The target was an Arm DNA-binding domain-containing protein from Sphingomonadaceae.

Target sequence: MVLTDTAIRNAKPADKPYKVTDSQGLYLLVNPRGSKLWRIKYRIDGVERKLSLGAYPEITLAEARAARDVKRRSKGTPDRRRRGTPFSDNMMLVC

Starting minibinder sequence: MLTVRLGDSTVRLIRASGNTRELEATVRGRRYTAKAIYDEYDTNETYFVVRDENGRLVPFEHEGVPRSDPDYDRKLLIHLARQLLRNQ

Predicted structure:
């Protein structure tokens, strides 16, 4: 499911926080007081991790997607000039 | 104005309002702006919005600073400094 600016604007506060999902781990958390917080969800070795990016509309949908794309490539560390780790790029582990 | 120096980093508290802190950092000559925001509804943790000199978001993993800590503001500055140094 892919977010649109219209869906974000129309996401109304509820009694409890709830998520509105984009794709590839990006979602918007809608809080009861009306703040809308961007999060990135991803897994490392089966463990789910969450990053906070900031609030809509200060962080735009395009900026949130860009940060998701950068994070997806780095997997929690800045990407190196090449994707390789010490020899474990894919077969062994994790790169 | 609260300021923390850690290694080659200097982080300053620019403004505090409610659950939001505006911060400025210089790390090894590079400047960053940041907001630290306490999420009282879902995570009960502080998240950071960090931008480099070009205004681009700096994605990295965060560890929260407990809001109830009596040294909350100072620890936010230390946390930001440590994470920016680690990401260098």
């Amino acid at each position: 499911m892919v977010l649109t600016d219209t869906a974000i604007r129309n996401a109304k506060p509820a009694d409890k926080p709830y998520k509105v999902t984009d794709s590839q781990g990006l979602y918007l958390l809608v809080n009861p007081r009306g703040s809308k917080l961007w999060r990135i969800k991803y897994r490392i070795d089966g463990v789910e991790r969450k990053l906070s990016l900031g609030a809509y509309p200060e962080i735009t949908l395009a900026e949130a997607r860009a940060a998701r794309d950068v994070k997806r490539r780095s997997k929690g560390t800045p990407d190196r000039r090449r994707r390789g780790t010490p020899f474990s790029d894919n077969m062994m582990l994790v790169c | 104005m609260l300021t923390v120096r850690l290694g080659d980093s200097t982080v300053r508290l620019i403004r505090a309002s409610g659950n939001t802190r505006e911060l400025e950092a210089t790390v090894r000559g590079r400047r960053y702006t940041a907001k630290a925001i306490y999420d009282e509804y879902d995570t009960n943790e502080t998240y950071f919005v960090v931008r480099d000199e070009n205004g681009r978001l700096v994605p990295f993993e965060h560890e929260g600073v407990p809001r109830s800590d009596p040294d909350y503001d100072r620890k936010l500055l230390i946390h930001l400094a440590r994470q920016l140094l680690r990401n260098q």

All structures and binding outcomes described here were predicted by computation, not measured.

With binder lysine 35 to tyrosine and glutamate 40 to tyrosine, the predicted association deteriorated. Lys35 had formed a salt bridge with target Glu58, while Glu40 had only grazed target Arg33. The candidate could not be placed reliably, possibly because neutral tyrosine cannot replace that charge pair.

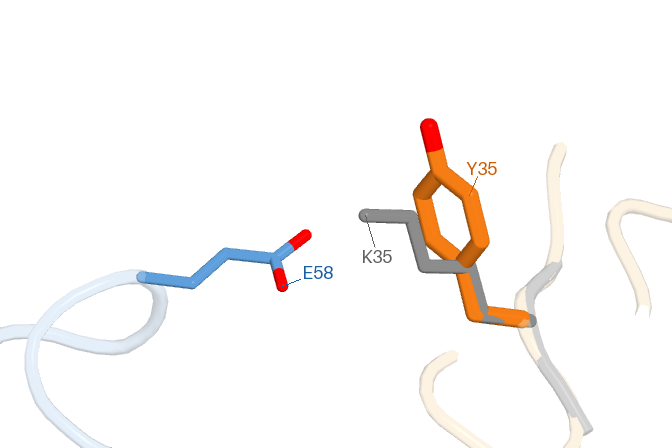
Lysine 35 to tyrosine on the earlier pose near target Glu58, with the old side chain gray, the new orange and the target blue. Each close-up shows one of several predicted models, with close polar atoms joined by dashes; only those that persist from model to model count as bonds in the text.

Following phenylalanine 60 to valine and lysine 75 to arginine, the modelled complex was more stable. Phe60 had brushed target Leu51, whereas Val60 made a backbone-to-backbone hydrogen bond with target Ser52. The smaller side chain may have let its loop settle against that strand, and helix position 75 made no lasting contact either way. The pose shifted, losing contacts including binder Asp39's salt bridge to target Arg39. This candidate became the parent sequence.

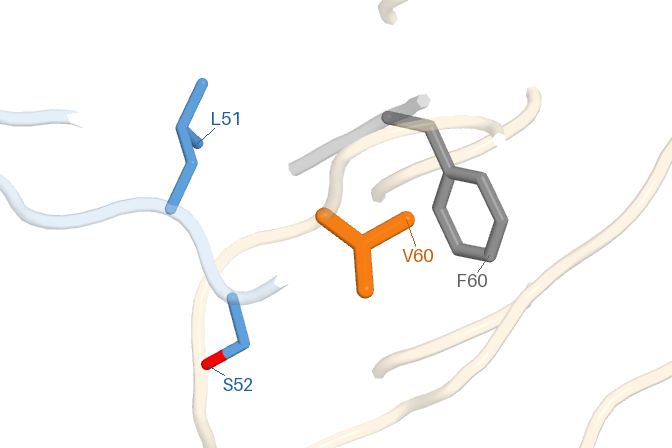
Phenylalanine 60 to valine beside target Leu51 and Ser52.

Valine 60 to alanine with glutamate 61 to aspartate reduced predicted engagement relative to the parent sequence. Asp61 still lay against target Leu51, but Ala60 lost the hydrogen bond to target Ser52, and binder Pro59 left target Ile40. Alanine has the same backbone groups as valine, so side chains probably helped position this loop.

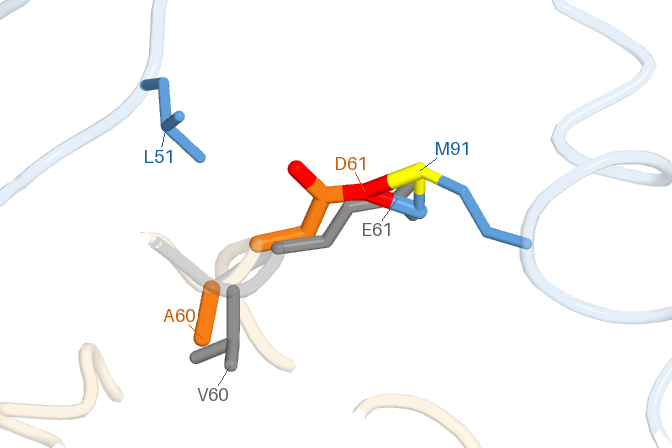
Valine 60 to alanine and glutamate 61 to aspartate on the new pose, near target Leu51 and Met91.

With tyrosine 47 to lysine and glutamate 61 to serine, the computed association deteriorated sharply. Tyr47 had rested on target Leu37 and Gly54, and Glu61 on target Leu51. No dependable pose remained, perhaps because flexible, charged lysine replaces a ring poorly and serine has little reach.

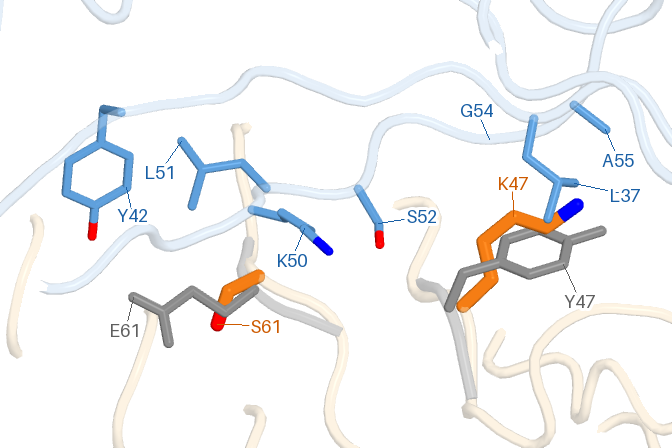
Tyrosine 47 to lysine and glutamate 61 to serine on the earlier pose, near target Leu37, Leu51 and Gly54.

Following valine 49 to proline and histidine 62 to methionine, the complex was predicted to be about equally stable. In a shifted pose, strand position 49 closed onto target Gly54, loop position 62 moved from target Lys50 to Ser52, and binder Leu57 reached target Ala67. Neither substitution was kept.

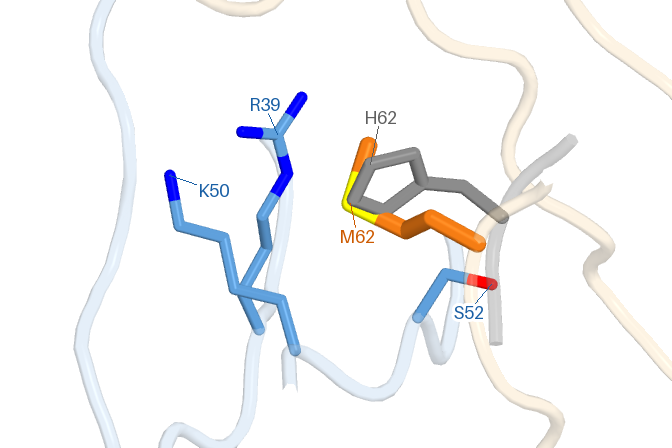
Histidine 62 to methionine near target Arg39, Lys50 and Ser52.

Threonine 43 to proline with valine 60 to phenylalanine greatly reduced modelled engagement. Thr43 had only skimmed the target around Leu29 and Leu37, while Val60 had bonded to target Ser52. Placement became uncertain. Since the starting design had accommodated Phe60, ring size alone seemed an incomplete explanation, and proline may have constrained its own loop.

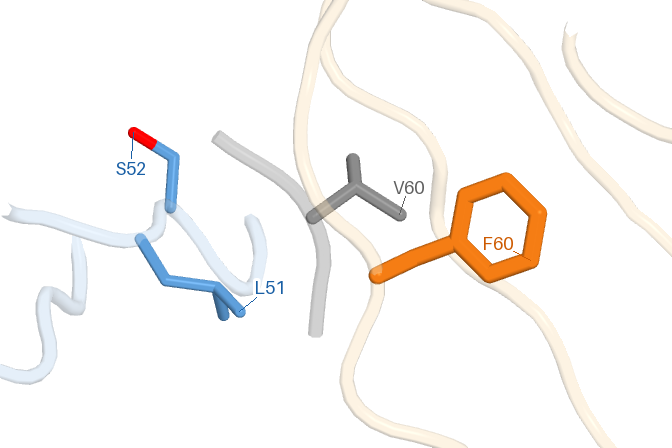
Valine 60 to phenylalanine beside target Leu51 and Ser52.

With aspartate 42 to tryptophan and threonine 43 to alanine, the predicted association held. Asp42 had hydrogen-bonded to target Ser35 and the backbone of target Arg33. As the pose shifted, Trp42 instead covered target Pro17, Leu29, Asn31 and Leu37, while Ala43 had no persistent contact. Packing apparently compensated for the lost polar bonds, and the parent sequence stayed.

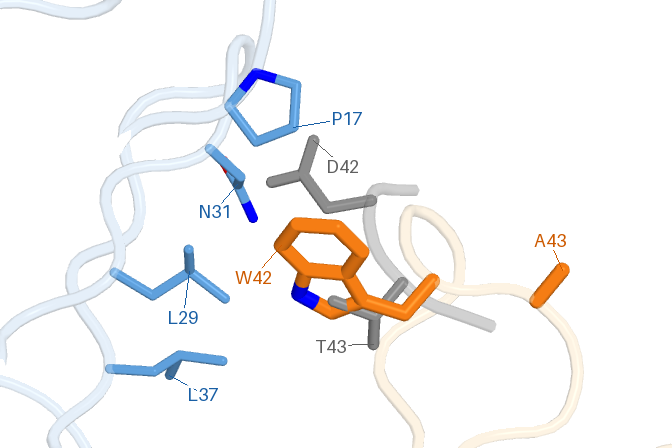
Aspartate 42 to tryptophan and threonine 43 to alanine on the new pose, near target Pro17, Leu29, Asn31 and Leu37.

Following tyrosine 41 to glutamate and phenylalanine 48 to valine, the modelled complex was about as stable. Position 41 loosened against target Arg33, and position 48 remained marginal beside target Ser52 and Leu53. Binder Asp42 gained a hydrogen bond to the backbone of target Gly34. Neither ring seemed essential, though both were retained.

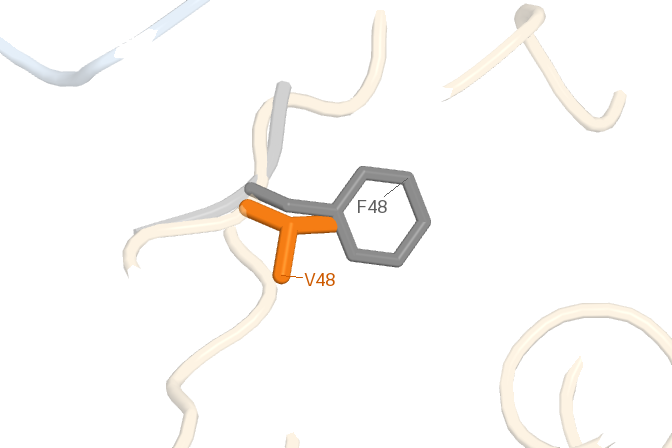
Phenylalanine 48 to valine, with no target residue near enough to draw.

Valine 60 to phenylalanine with histidine 62 to proline cut predicted engagement severely. Val60 had bonded to target Ser52 and His62 had leaned on target Lys50, but the candidate had no trustworthy pose. A bulky ring may have fitted poorly in a proline-stiffened loop.

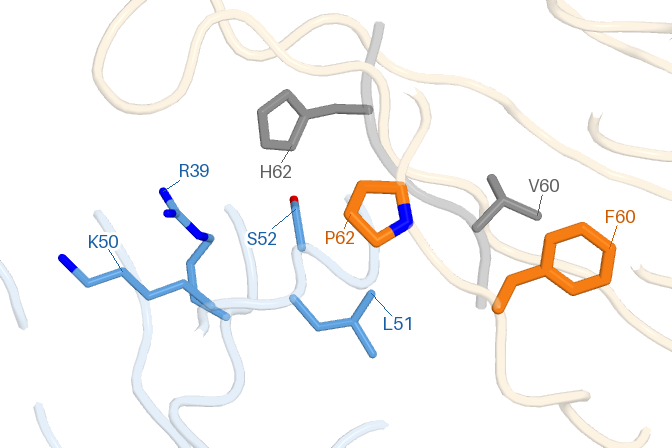
Valine 60 to phenylalanine and histidine 62 to proline near target Lys50, Leu51 and Ser52.

With valine 60 to leucine and histidine 62 to proline, the computed association held. Leu60 preserved the backbone bond to target Ser52, while Pro62 only brushed target Lys50 and Ser52. This candidate differed from the previous one only at position 60, so alongside Pro62, leucine suited the site much better than phenylalanine. The parent sequence was unchanged.

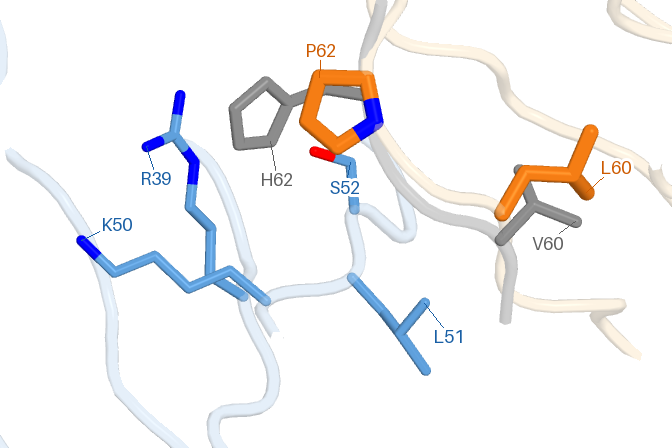
Valine 60 to leucine and histidine 62 to proline near target Lys50, Leu51 and Ser52.

Following tyrosine 47 to phenylalanine and valine 60 to threonine, the predicted complex was far less stable. The original residues had met target Leu37, Gly54 and Ser52, and no reliable pose emerged without them. Both substitutions roughly preserved shape, so removing a hydroxyl at 47, adding one at 60, or both may have been responsible.

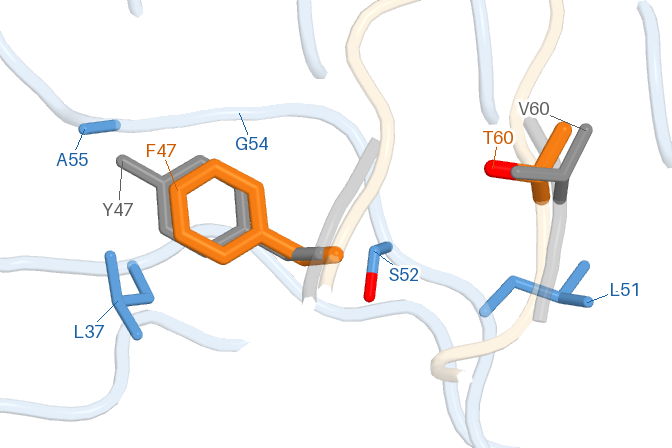
Tyrosine 47 to phenylalanine and valine 60 to threonine on the earlier pose, near target Leu37, Ser52 and Gly54.

Leucine 57 to isoleucine with proline 59 to phenylalanine greatly lowered expected engagement. Leu57 had contacted target Ile59 and Glu63, and Pro59 had nestled against target Ile40, Leu51 and Leu53. The binder lacked a clear placement although both replacements were hydrophobic, suggesting that side-chain shape or loop geometry mattered here.

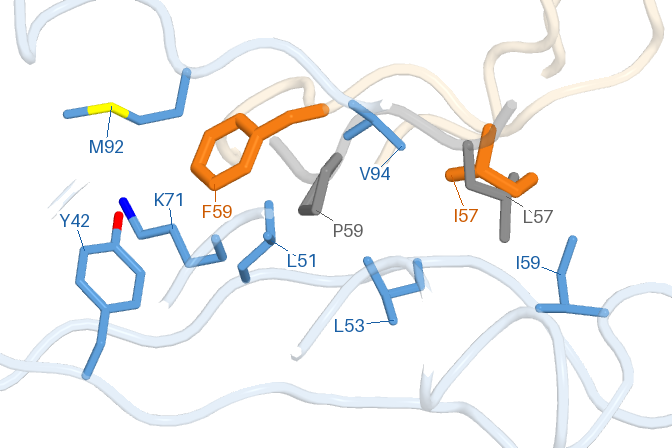
Leucine 57 to isoleucine and proline 59 to phenylalanine near target Leu51, Leu53 and Ile59.

With arginine 51 to glutamate and leucine 57 to aspartate, the modelled association deteriorated sharply. Arg51 had formed a salt bridge with target Glu63, which binder Leu57 also touched. The new pose was uncertain, but two carboxylates there would plausibly repel that glutamate, and aspartate would poorly match target Ile59.

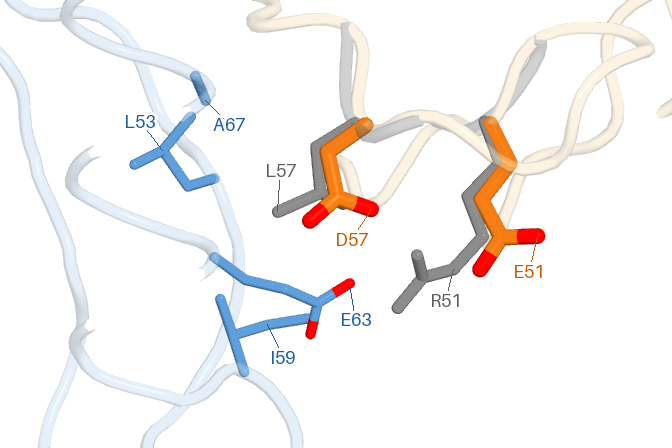
Arginine 51 to glutamate and leucine 57 to aspartate on the earlier pose, near target Ile59 and Glu63.

Following leucine 2 to methionine and histidine 62 to proline, the complex was predicted to be far more stable. Leu2 had made no lasting contact, Met2 merely grazed target Leu93 and Val94, and Pro62 touched target Lys50 less than histidine had. These contacts explained little. However, the pose shifted, giving salt bridges from binder Asp39 to target Arg39 and from binder Asp42 to target Arg39 and Lys50. These may have outweighed packing lost by binder Tyr47 and Pro59. Neither substitution could be credited alone, and both entered the parent sequence.

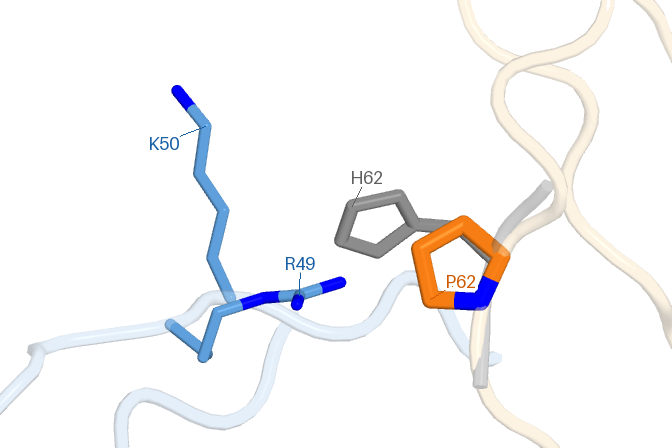
Histidine 62 to proline on the new pose, near target Arg49 and Lys50.

Tyrosine 47 to alanine with arginine 51 to glutamine left predicted engagement far below that of the new parent sequence. This strand lost both the ring that had lain on target Leu37 and Ser52 and the charge paired with target Glu63. Either loss might explain why no convincing pose formed.

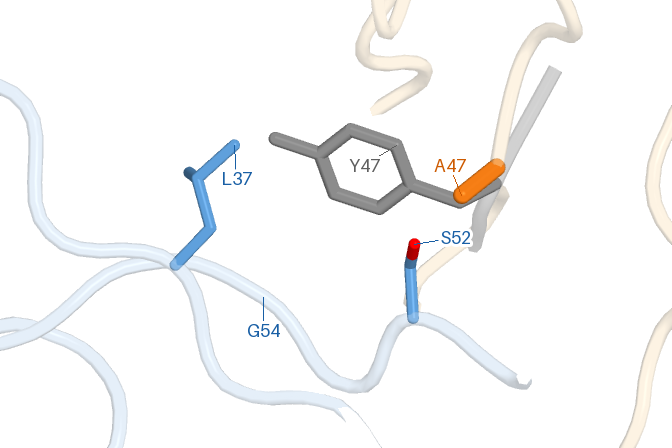
Tyrosine 47 to alanine near target Leu37, Ser52 and Gly54.

With glutamate 61 to isoleucine and isoleucine 78 to tyrosine, the computed association weakened. Glu61 had made a hydrogen bond to target Tyr42 and a salt bridge to target Lys71, neither possible for an isoleucine side chain. In the shifted pose, the binder's helix also lost contacts, position 78 with target Met91 and position 74 with target Leu93.

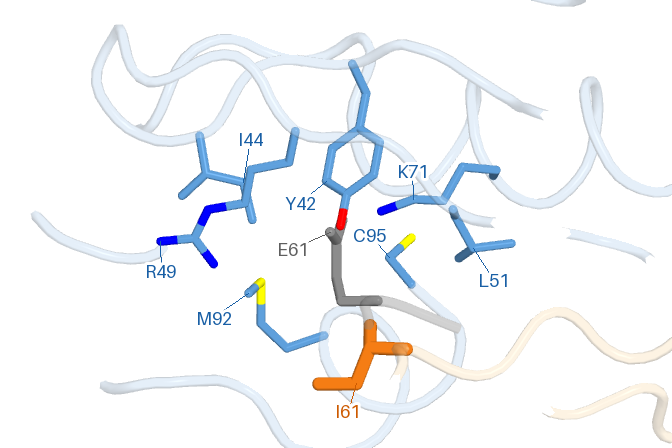
Glutamate 61 to isoleucine near target Tyr42, Leu51 and Lys71.

Following arginine 74 to glutamate and isoleucine 78 to glutamate, the modelled complex was about equally stable. These helix positions still rested on target Leu93 and Met91, respectively, presumably through the nonpolar part of each glutamate. The substitutions were not adopted.

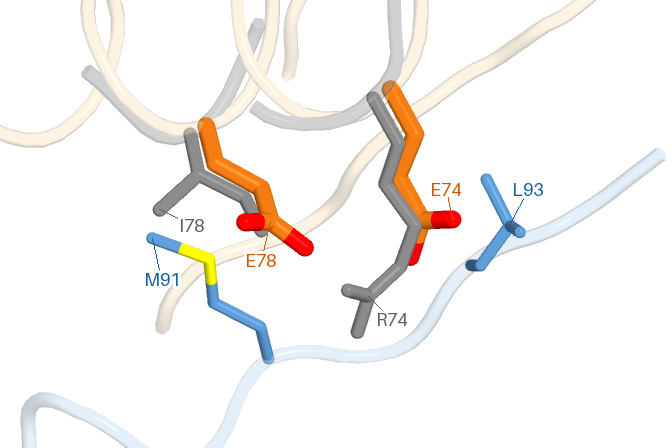
Arginine 74 to glutamate and isoleucine 78 to glutamate beside target Met91 and Leu93.

The best design combined leucine 2 to methionine, phenylalanine 60 to valine, histidine 62 to proline and lysine 75 to arginine. It had a confidently modelled interface and was predicted to bind far better than the starting design.

Final sequence: MMTVRLGDSTVRLIRASGNTRELEATVRGRRYTAKAIYDEYDTNETYFVVRDENGRLVPVEPEGVPRSDPDYDRRLLIHLARQLLRNQ

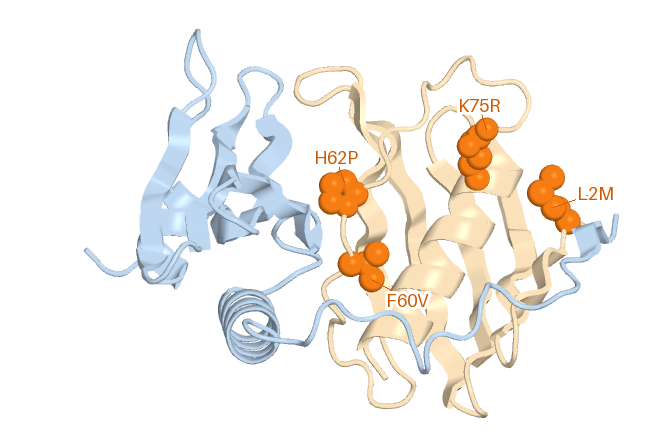
The final complex, with the target pale blue, the binder pale orange and side chains that differ from the start as orange spheres.

Overall, the predictions favored complementary charges around closely fitted nonpolar contacts. The binder's Lys35 and Arg51 met target Glu58 and Glu63, its Asp39 and Asp42 met the target's Arg39 and Lys50 patch, and its Glu61 met target Tyr42 and Lys71. For packing, they favored tyrosine at binder position 47 against target Leu37, leucine at 57 against target Ile59, and proline at 59 against target Leu51 and the helix bearing target Val70. Valine or leucine suited position 60, and proline suited 62 alongside Met2 and Val60. The binder's first strand and helix held target Met91 to Val94, with a backbone bond from binder Thr3 and tolerance for glutamate at 74 and 78.

The predictions disfavored removing the charges at binder positions 35, 51 and 61, placing acids near target Glu63, replacing binder Tyr47, reshaping binder Leu57 and Pro59, and using alanine, threonine or phenylalanine at 60. Because substitutions came in pairs, most of these single-position preferences remained inferences.